# Mutations in a minibinder against a gammaproteobacterial sulfurtransferase

The starting design is a helical minibinder of 86 residues, modelled against a sulfurtransferase from Gammaproteobacteria. All structures are computer-generated, and their evaluation yields predicted effects on binding, with nothing measured.

Target sequence: MLTADPLRRDSEGYLFDPEQWSETVAEAMAREADLTLSDDHWNVLRFMRRHLASEGVAPDVRHVVDFLVAQGELDKKRAKEHLFKLFPYGYMQQACKIAGFQRPRAWSTG

Starting binder sequence: SEELERVLKEIEEDMEELLDILAEKYPNFDKEQALKKMRKIRSQGNEEPRQEYIEEVQRELGKPGATIVRYAFEYEAEYQAELRRQ

Co-folded model of the target and the binder:
């Protein structure tokens, strides 16, 4: 009996290949952390994926904060607080994993 | 370079704003002491001391405070990554 190959993920849970990502994969990854993705989560995750597609590099947290501010309802401080509620375990450590990115270079253990 | 200095300044200002949020919420929070501790932990180069500090913050300031510190560590990591590009 053939088993389904798992998504290829590194030791910290990041995808090796961002092209294997889908919104279904994102929901599965979020569920591993007991997180149900709301519309507000998808607003951020879809921006992150669009930025990767258009710029060829993953956004850092500053790009996401700027995006939230540009939507016109939050200032910079409130945009950060919004992110804290959506991804309480971190942008690099939580949001980037769910968005299907490779481990951020800045978050290398060494 | 002027571009590197601009980026580093922006990251530093963003990180400082996070610590200001903590100081606003928690009057006994010592921003300068926290910065020194986080930089010392970074110099150790492994995850265990960072997790221990985050757990300490959670016991003292609760989960919202711990979350802010998690983000502050991420800004510190980004700062160091930009320095290494030199």
């Amino acid at each position: 009996m053939l088993t389904a190959d798992p998504l290829r993920r590194d030791s910290e849970g990041y995808l090796f290949d961002p092209e294997q990502w889908s919104e279904t994969v994102a929901e599965a990854m979020a569920r591993e952390a007991d997180l149900t993705l709301s519309d507000d989560h998808w607003n951020v995750l879809r921006f992150m994926r669009r930025h990767l597609a258009s710029e060829g590099v993953a956004p850092d947290v500053r790009h996401v904060v700027d995006f939230l501010v540009a939507q016109g309802e939050l200032d910079k401080k409130r945009a950060k607080e919004h992110l804290f509620k959506l991804f309480p375990y971190g942008y690099m450590q939580q949001a980037c994993k769910i968005a299907g990115f490779q481990r951020p270079r800045a978050w290398s253990t060494g | 370079s002027e571009e590197l200095e601009r980026v580093l300044k922006e990251i530093e200002e963003d990180m400082e704003e996070l610590l200001d949020i903590l100081a606003e919420k928690y009057p006994n929070f010592d921003k300068e002491q926290a910065l020194k501790k986080m930089r010392k932990i970074r110099s150790q180069g492994n995850e265990e001391p960072r997790q221990e500090y985050i757990e300490e913050v959670q016991r003292e300031l609760g989960k919202p405070g711990a979350t802010i510190v998690r983000y502050a560590f991420e800004y510190e990591a980004e700062y160091q990554a930009e320095l290494r590009r030199q």

Binder helix 1 runs along the target helix bearing K76, K77, K80 and F84, pairing acidic side chains with the lysines, and also reaches target R62. Binder helix 4 covers the target loop from F87 to Q93 and extends toward target D60 and A106, while helix 3 meets target W107. Mutations always refer to the binder, and each mutant is built from and compared with the incumbent, the best design up to that point.

## E74F

Per the model, E74F probably impairs recognition of the target severely. In helix 4, E74 hydrogen-bonds to the backbone of target Y91, M92 and Q93 and to the Q93 side chain. The mutant has no reliable placement. Phenylalanine cannot accept these bonds, which suggests that the carboxylate anchors the binder to this loop.

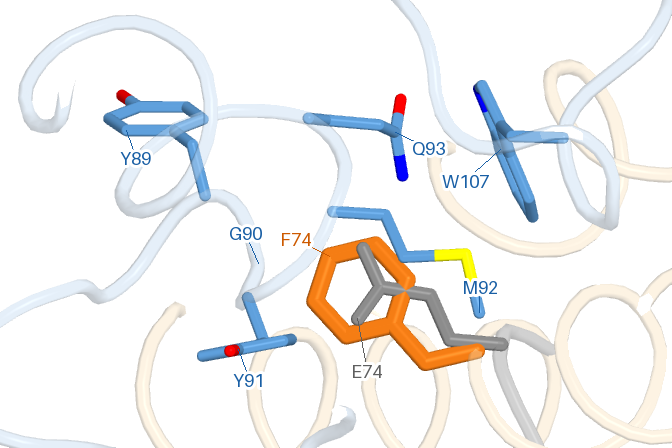
E74F, overlaid on the incumbent's pose near target Y89 to Q93 and W107, with the old side chain gray, the new one orange and target residues blue. In every panel, a dashed line is a polar contact in that particular model; the description keeps to bonds found in a majority of the models.

## I11T and D14Q

For the binder carrying I11T and D14Q, the predicted association is disfavored relative to the incumbent. In helix 1, T11 hydrogen-bonds to target R62, where isoleucine lay against it. Q14 touches R62 and hydrogen-bonds to target K80, but lacks the aspartate's salt bridges to K76 and K80. The lost charge pairing is a plausible cause, although neither mutation is isolated.

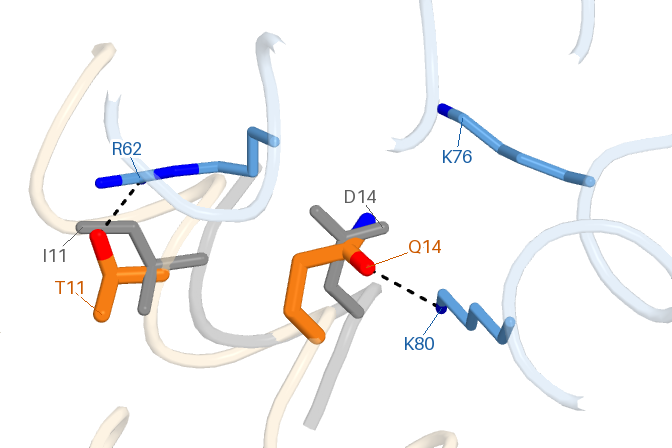
I11T and D14Q with target R62, K76 and K80.

## E17K and Y75F

The modelled interaction of the E17K and Y75F variant loses a great deal of strength against the incumbent. E17 in helix 1 forms a salt bridge with target K80, and Y75 in helix 4 rests on target V61. The mutant finds no convincing pose. A lysine facing target lysines may be repelled, but the missing tyrosine hydroxyl could also matter.

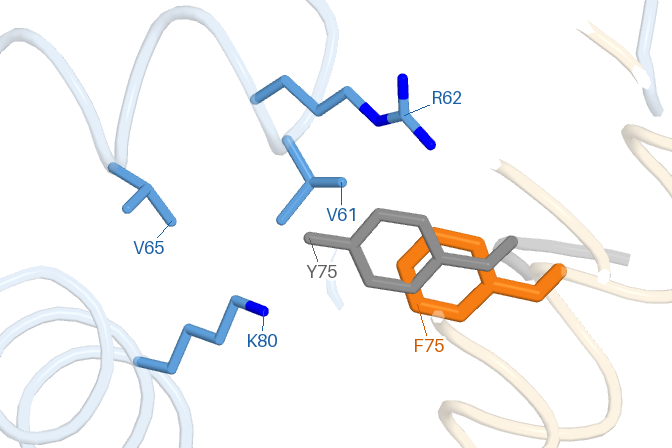
Y75F with target V61, R62, V65 and K80.

## E17W and R70W

The predicted effect of E17W and R70W on binding is a large reduction. W17 lies against target K77 and K80 without the salt bridge. In helix 4, W70 keeps the arginine's contact with target Y89, adding a bond to its backbone and contact with G90 and Q93. Binder D14 loses its bridge to target K76. The added aromatic surface apparently fails to make up for the disturbed polar contacts.

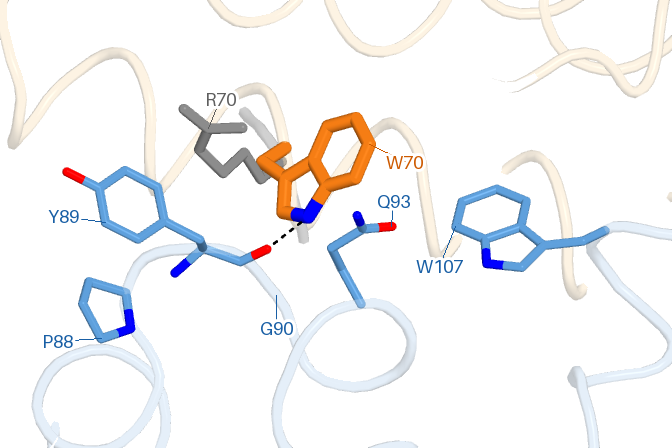
R70W with target P88, Y89, G90, Q93 and W107.

## E24Q

With E24Q, the binder is expected to bind about as tightly. The salt bridge from this helix 1 position to target K77 disappears, and glutamine finds no lasting partner. That bridge therefore seems dispensable. The starting design remains the incumbent.

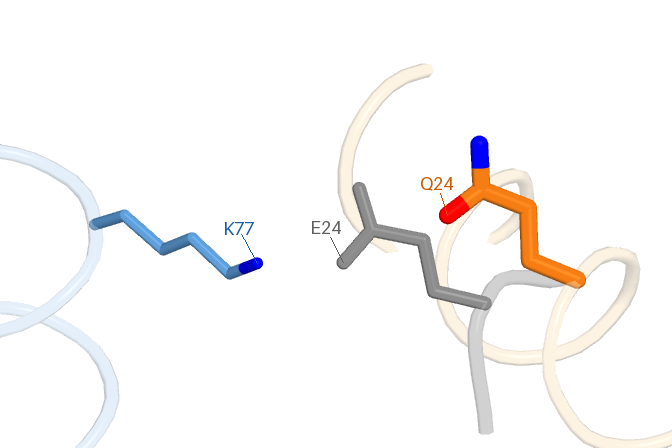
E24Q with target K77.

## E10N and F73L

Put simply, E10N and F73L are predicted to make this binder stick much less tightly. N10 in helix 1 gives up the salt bridge to target R62 and only grazes target S11. In helix 4, L73 loses the phenylalanine's faint contact with target W107. The binder adopts a different pose, which cannot be assigned to either mutation alone.

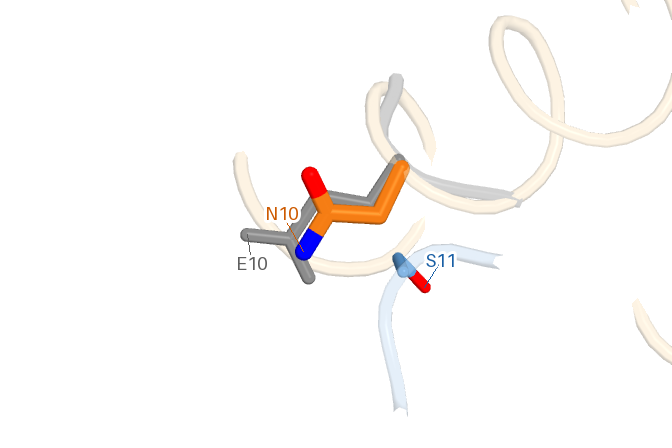
E10N near target S11, with the incumbent overlaid on the mutant's pose.

## E17D

Per the model, E17D probably impairs recognition of the target. Glutamate lies along target K77 and pairs with K80, whereas aspartate scarcely reaches K80. Binder Y71 also loses its bond to the backbone of target L83. Because the charge is unchanged, side-chain length appears to matter here.

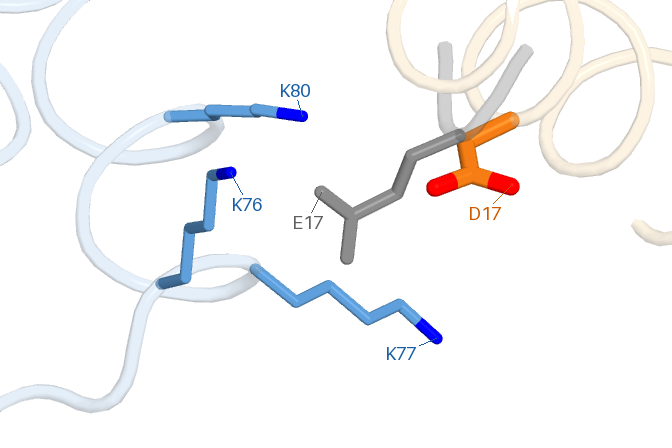
E17D with target K76, K77 and K80.

## E78L

For the binder carrying E78L, the predicted association is favored over the incumbent. In helix 4, E78 touches target M92 but sits near the similarly charged target D60. Leucine instead nestles against target D60 and R62. Relief of repulsion, together with nonpolar contact, probably accounts for the gain. E78L is carried forward in the new incumbent.

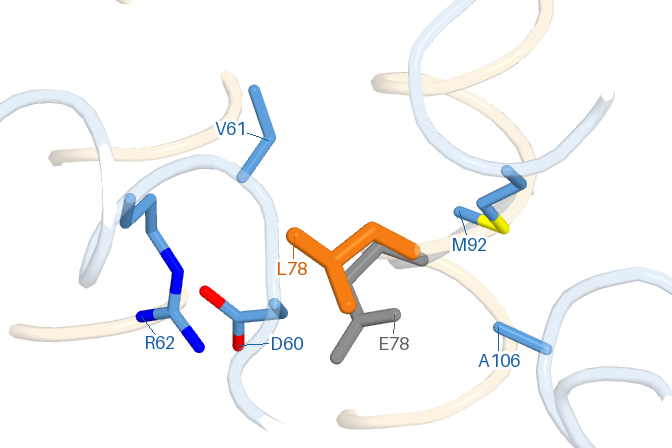
E78L with target D60, V61, R62, M92 and A106.

## V7I

The modelled interaction of the V7I variant keeps the strength of the incumbent. Both side chains merely brush target R62 from helix 1, so the extra carbon seems to find nothing to fill. The mutation is not retained.

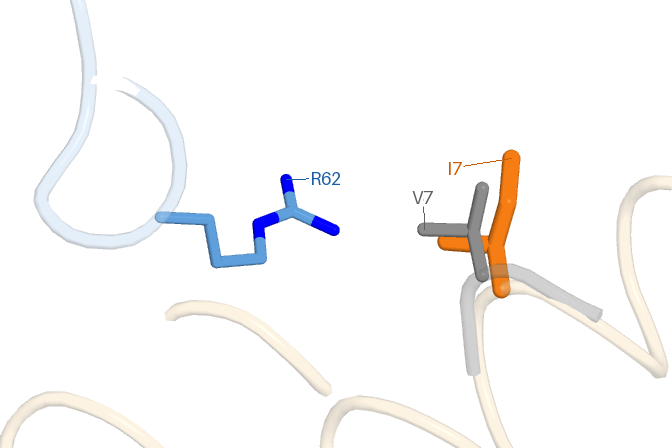
V7I with target R62.

## D14G and L78R

The predicted effect of D14G and L78R on binding is a large reduction. No dependable pose emerges. Glycine removes the carboxylate paired with target K76 and K80 and may loosen helix 1. Arginine could in principle pair with target D60, but would also approach positive target R62. Either change could be responsible.

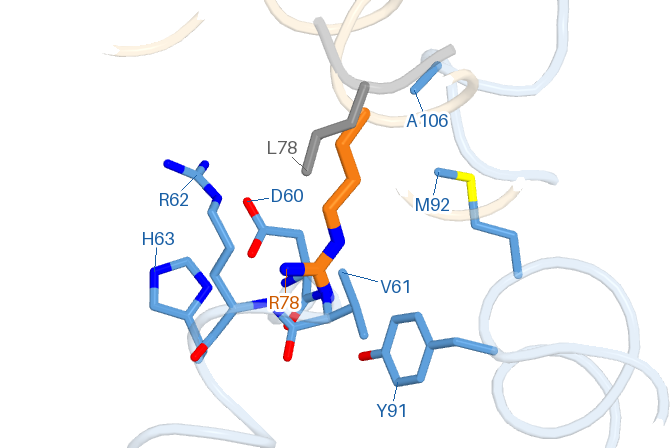
L78R, overlaid on the incumbent's pose near target D60, V61, R62 and M92.

## Y71N and L78G

With Y71N and L78G, the binder is expected to bind far less tightly. In helix 4, Y71 fits against target F84, G90 and Y91 and hydrogen-bonds to the F87 backbone, while L78 covers target D60 and R62. The mutant cannot be placed with confidence, perhaps because both replacements strip bulk from the same binding face.

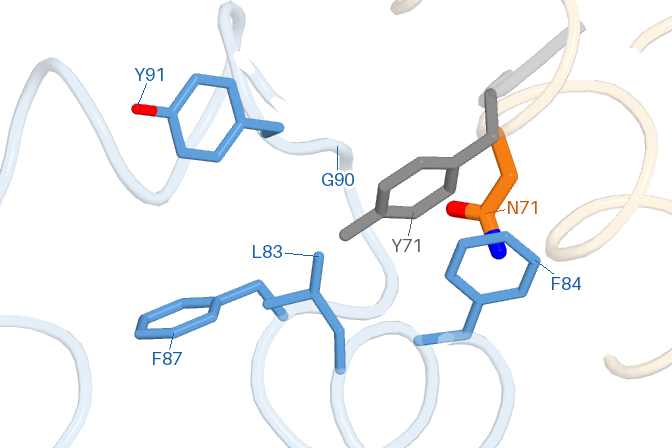
Y71N, overlaid on the incumbent's pose near target L83, F84, F87, G90 and Y91.

## G45H

Put simply, G45H is predicted to make this binder stick much less tightly. The glycine sits in a loop and just grazes target G110, and histidine makes no persistent contact. The pose shifts, separating binder I11, D14 and R50 from target R62, K76 and W107, respectively. Local contacts do not explain this; the loop may need a backbone shape that favors glycine.

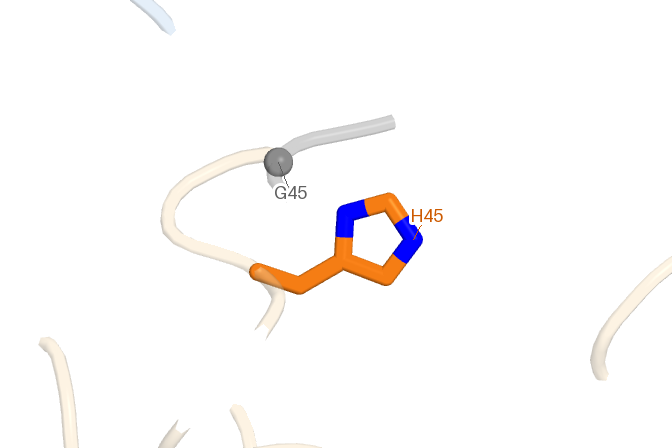
G45H, with the incumbent overlaid on the mutant's pose and no target residue near enough to draw.

## L18Y

Per the model, L18Y probably leaves recognition of the target intact. From helix 1, tyrosine preserves the leucine's contact with target F84 and also reaches K80. The site appears to accommodate a ring without rewarding it, and L18 stays.

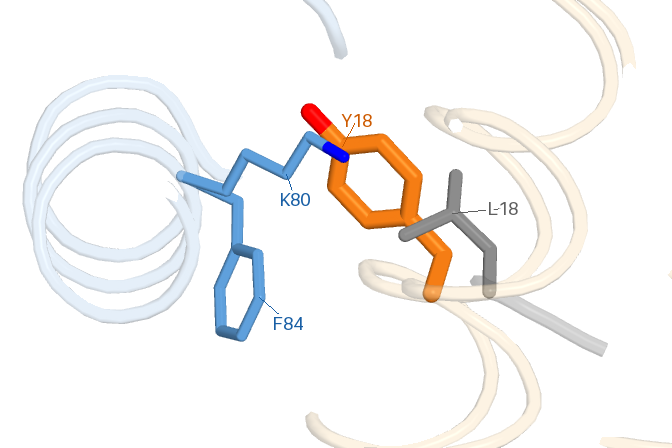
L18Y with target K80 and F84.

## V7E

For the binder carrying V7E, the predicted association is on par with the incumbent. Glutamate, like valine, only skims target R62 and forms no salt bridge. Position 7 seems too peripheral to matter much, and valine is kept.

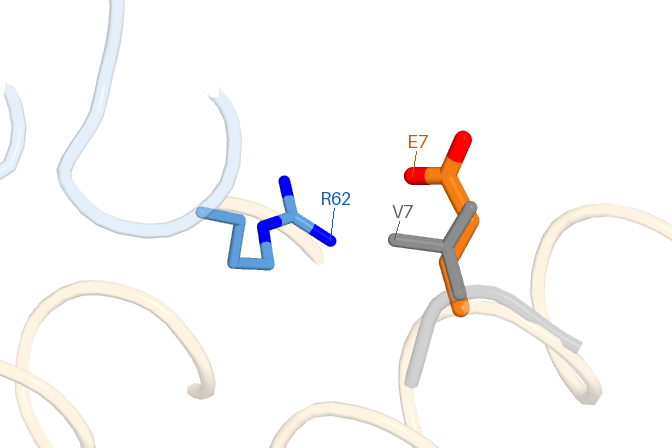
V7E with target R62.

## E47I and A81L

The modelled interaction of the E47I and A81L variant is far weaker than that of the incumbent. In helix 3, I47 removes a negative charge near target E12 and touches target W107. In helix 4, L81 loses the alanine's contact with target A106. The pose shifts, and binder D14 and E17 lose bridges to target K76 and K80, respectively. Leucine may be too bulky, though the pair does not establish this.

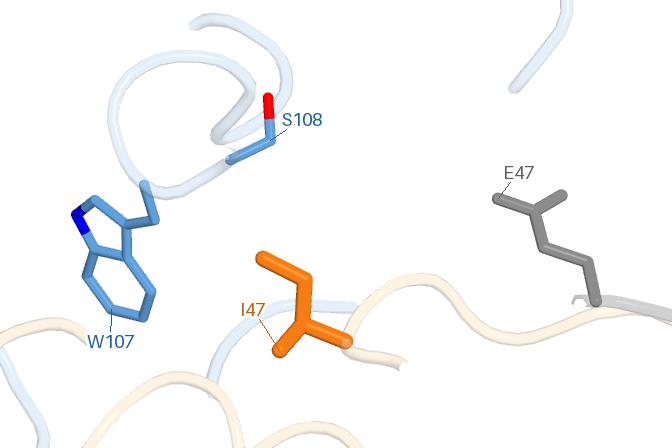
E47I near target W107 and S108, with the incumbent overlaid on the mutant's pose.

## L78M

The predicted effect of L78M on binding is neutral. Methionine retains contact with target D60 and R62 and adds V61, while binder E82 loses its salt bridge to R62. Either sizeable nonpolar side chain seems to suit the site. Leucine remains.

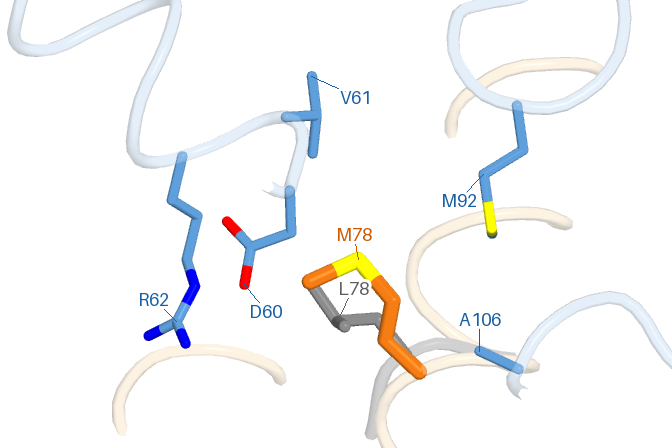
L78M with target D60, V61, R62, M92 and A106.

## R50L and T67E

With R50L and T67E, the binder is expected to bind less tightly. In helix 3, L50 rests on target W107 as arginine did. In helix 4, E67 still touches target P88 but loses the threonine's hydrogen bond to its backbone and the contact with F84. The contacts point toward position 67, but arginine's charge may also have favored the tryptophan ring.

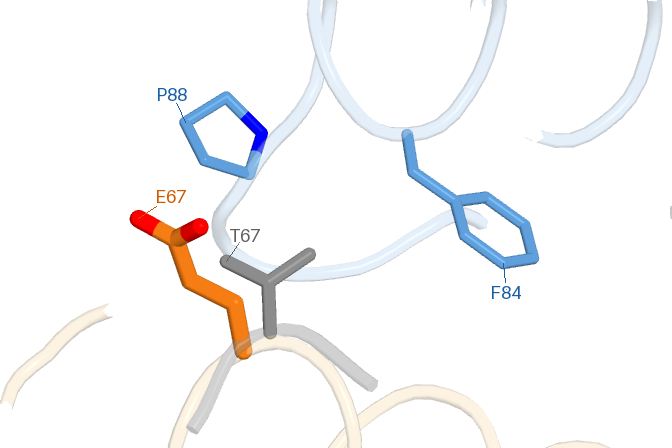
T67E with target F84 and P88.

## E17Q and I21M

Put simply, E17Q and I21M are predicted to make this binder stick more tightly. Q17 keeps the glutamate's length, replaces the salt bridge to target K80 with a hydrogen bond, and lies along K77. Further along helix 1, I21 has no stable contact in the incumbent, whereas M21 spans target K77, E81 and F84. Methionine's flexible reach plausibly helps, but the gain belongs to the pair. Both mutations join E78L in the new incumbent.

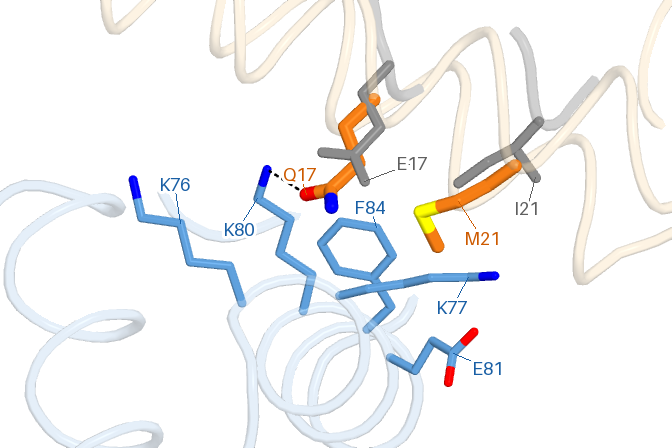
E17Q and I21M with target K76, K77, K80, E81 and F84.

## L18G and L78A

Per the model, L18G with L78A probably impairs recognition of the target severely. G18 abandons target F84, while A78 still touches target D60 and R62 with a smaller side chain. Binder I11 loses target R62, and binder E74 loses its bond to the target Q93 backbone. Reduced nonpolar surface and a less stable helix 1 may both contribute.

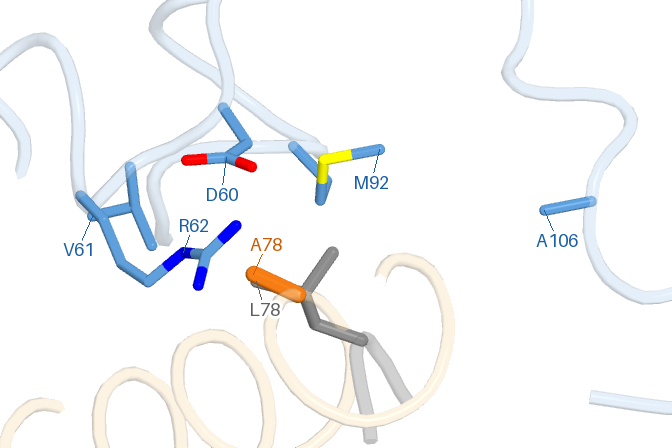
L78A with target D60, V61, R62, M92 and A106.

## What the predictions favor

The best design overall carries E17Q, I21M and E78L. Its interface is modelled with confidence, and it is predicted to bind better than the starting design.

Final binder sequence: SEELERVLKEIEEDMEQLLDMLAEKYPNFDKEQALKKMRKIRSQGNEEPRQEYIEEVQRELGKPGATIVRYAFEYEALYQAELRRQ

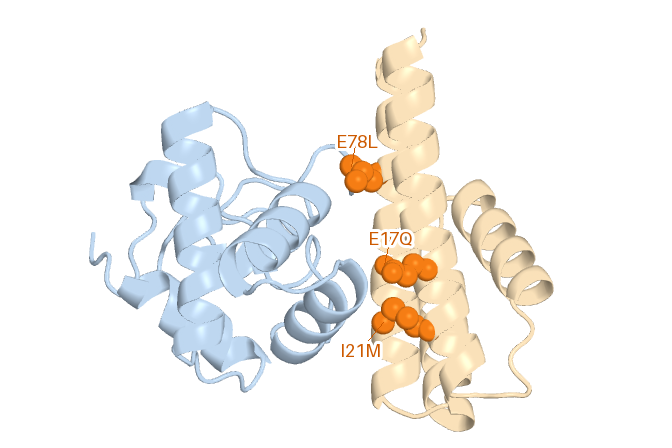
The final complex, with the target pale blue, the binder pale orange and side chains that differ from the start as orange spheres.

On binder helix 4, the predictions favor glutamate at 74, bonded to the backbone of target Y91 to Q93. At 78 they favor leucine or methionine over an acid beside target D60. Binder Y71 and T67 combine contact with target F84 and bonds to the neighboring loop backbone, and appear worth keeping, although each is changed only in a double mutant.

On binder helix 1, the favored arrangement has aspartate at 14 between target K76 and K80, and a polar side chain at 17 long enough to reach K80. Target F84 is covered by leucine or tyrosine at binder position 18 and by methionine at 21, the latter tested only together with Q17. Binder positions 7 and 24 tolerate the substitutions tried.

The predictions argue against phenylalanine at binder position 74, aspartate at 17 and histidine in place of the loop glycine at 45. Less directly, they discourage positive charge facing the target's lysines and shrinking the large side chains at binder positions 18, 71 and 78.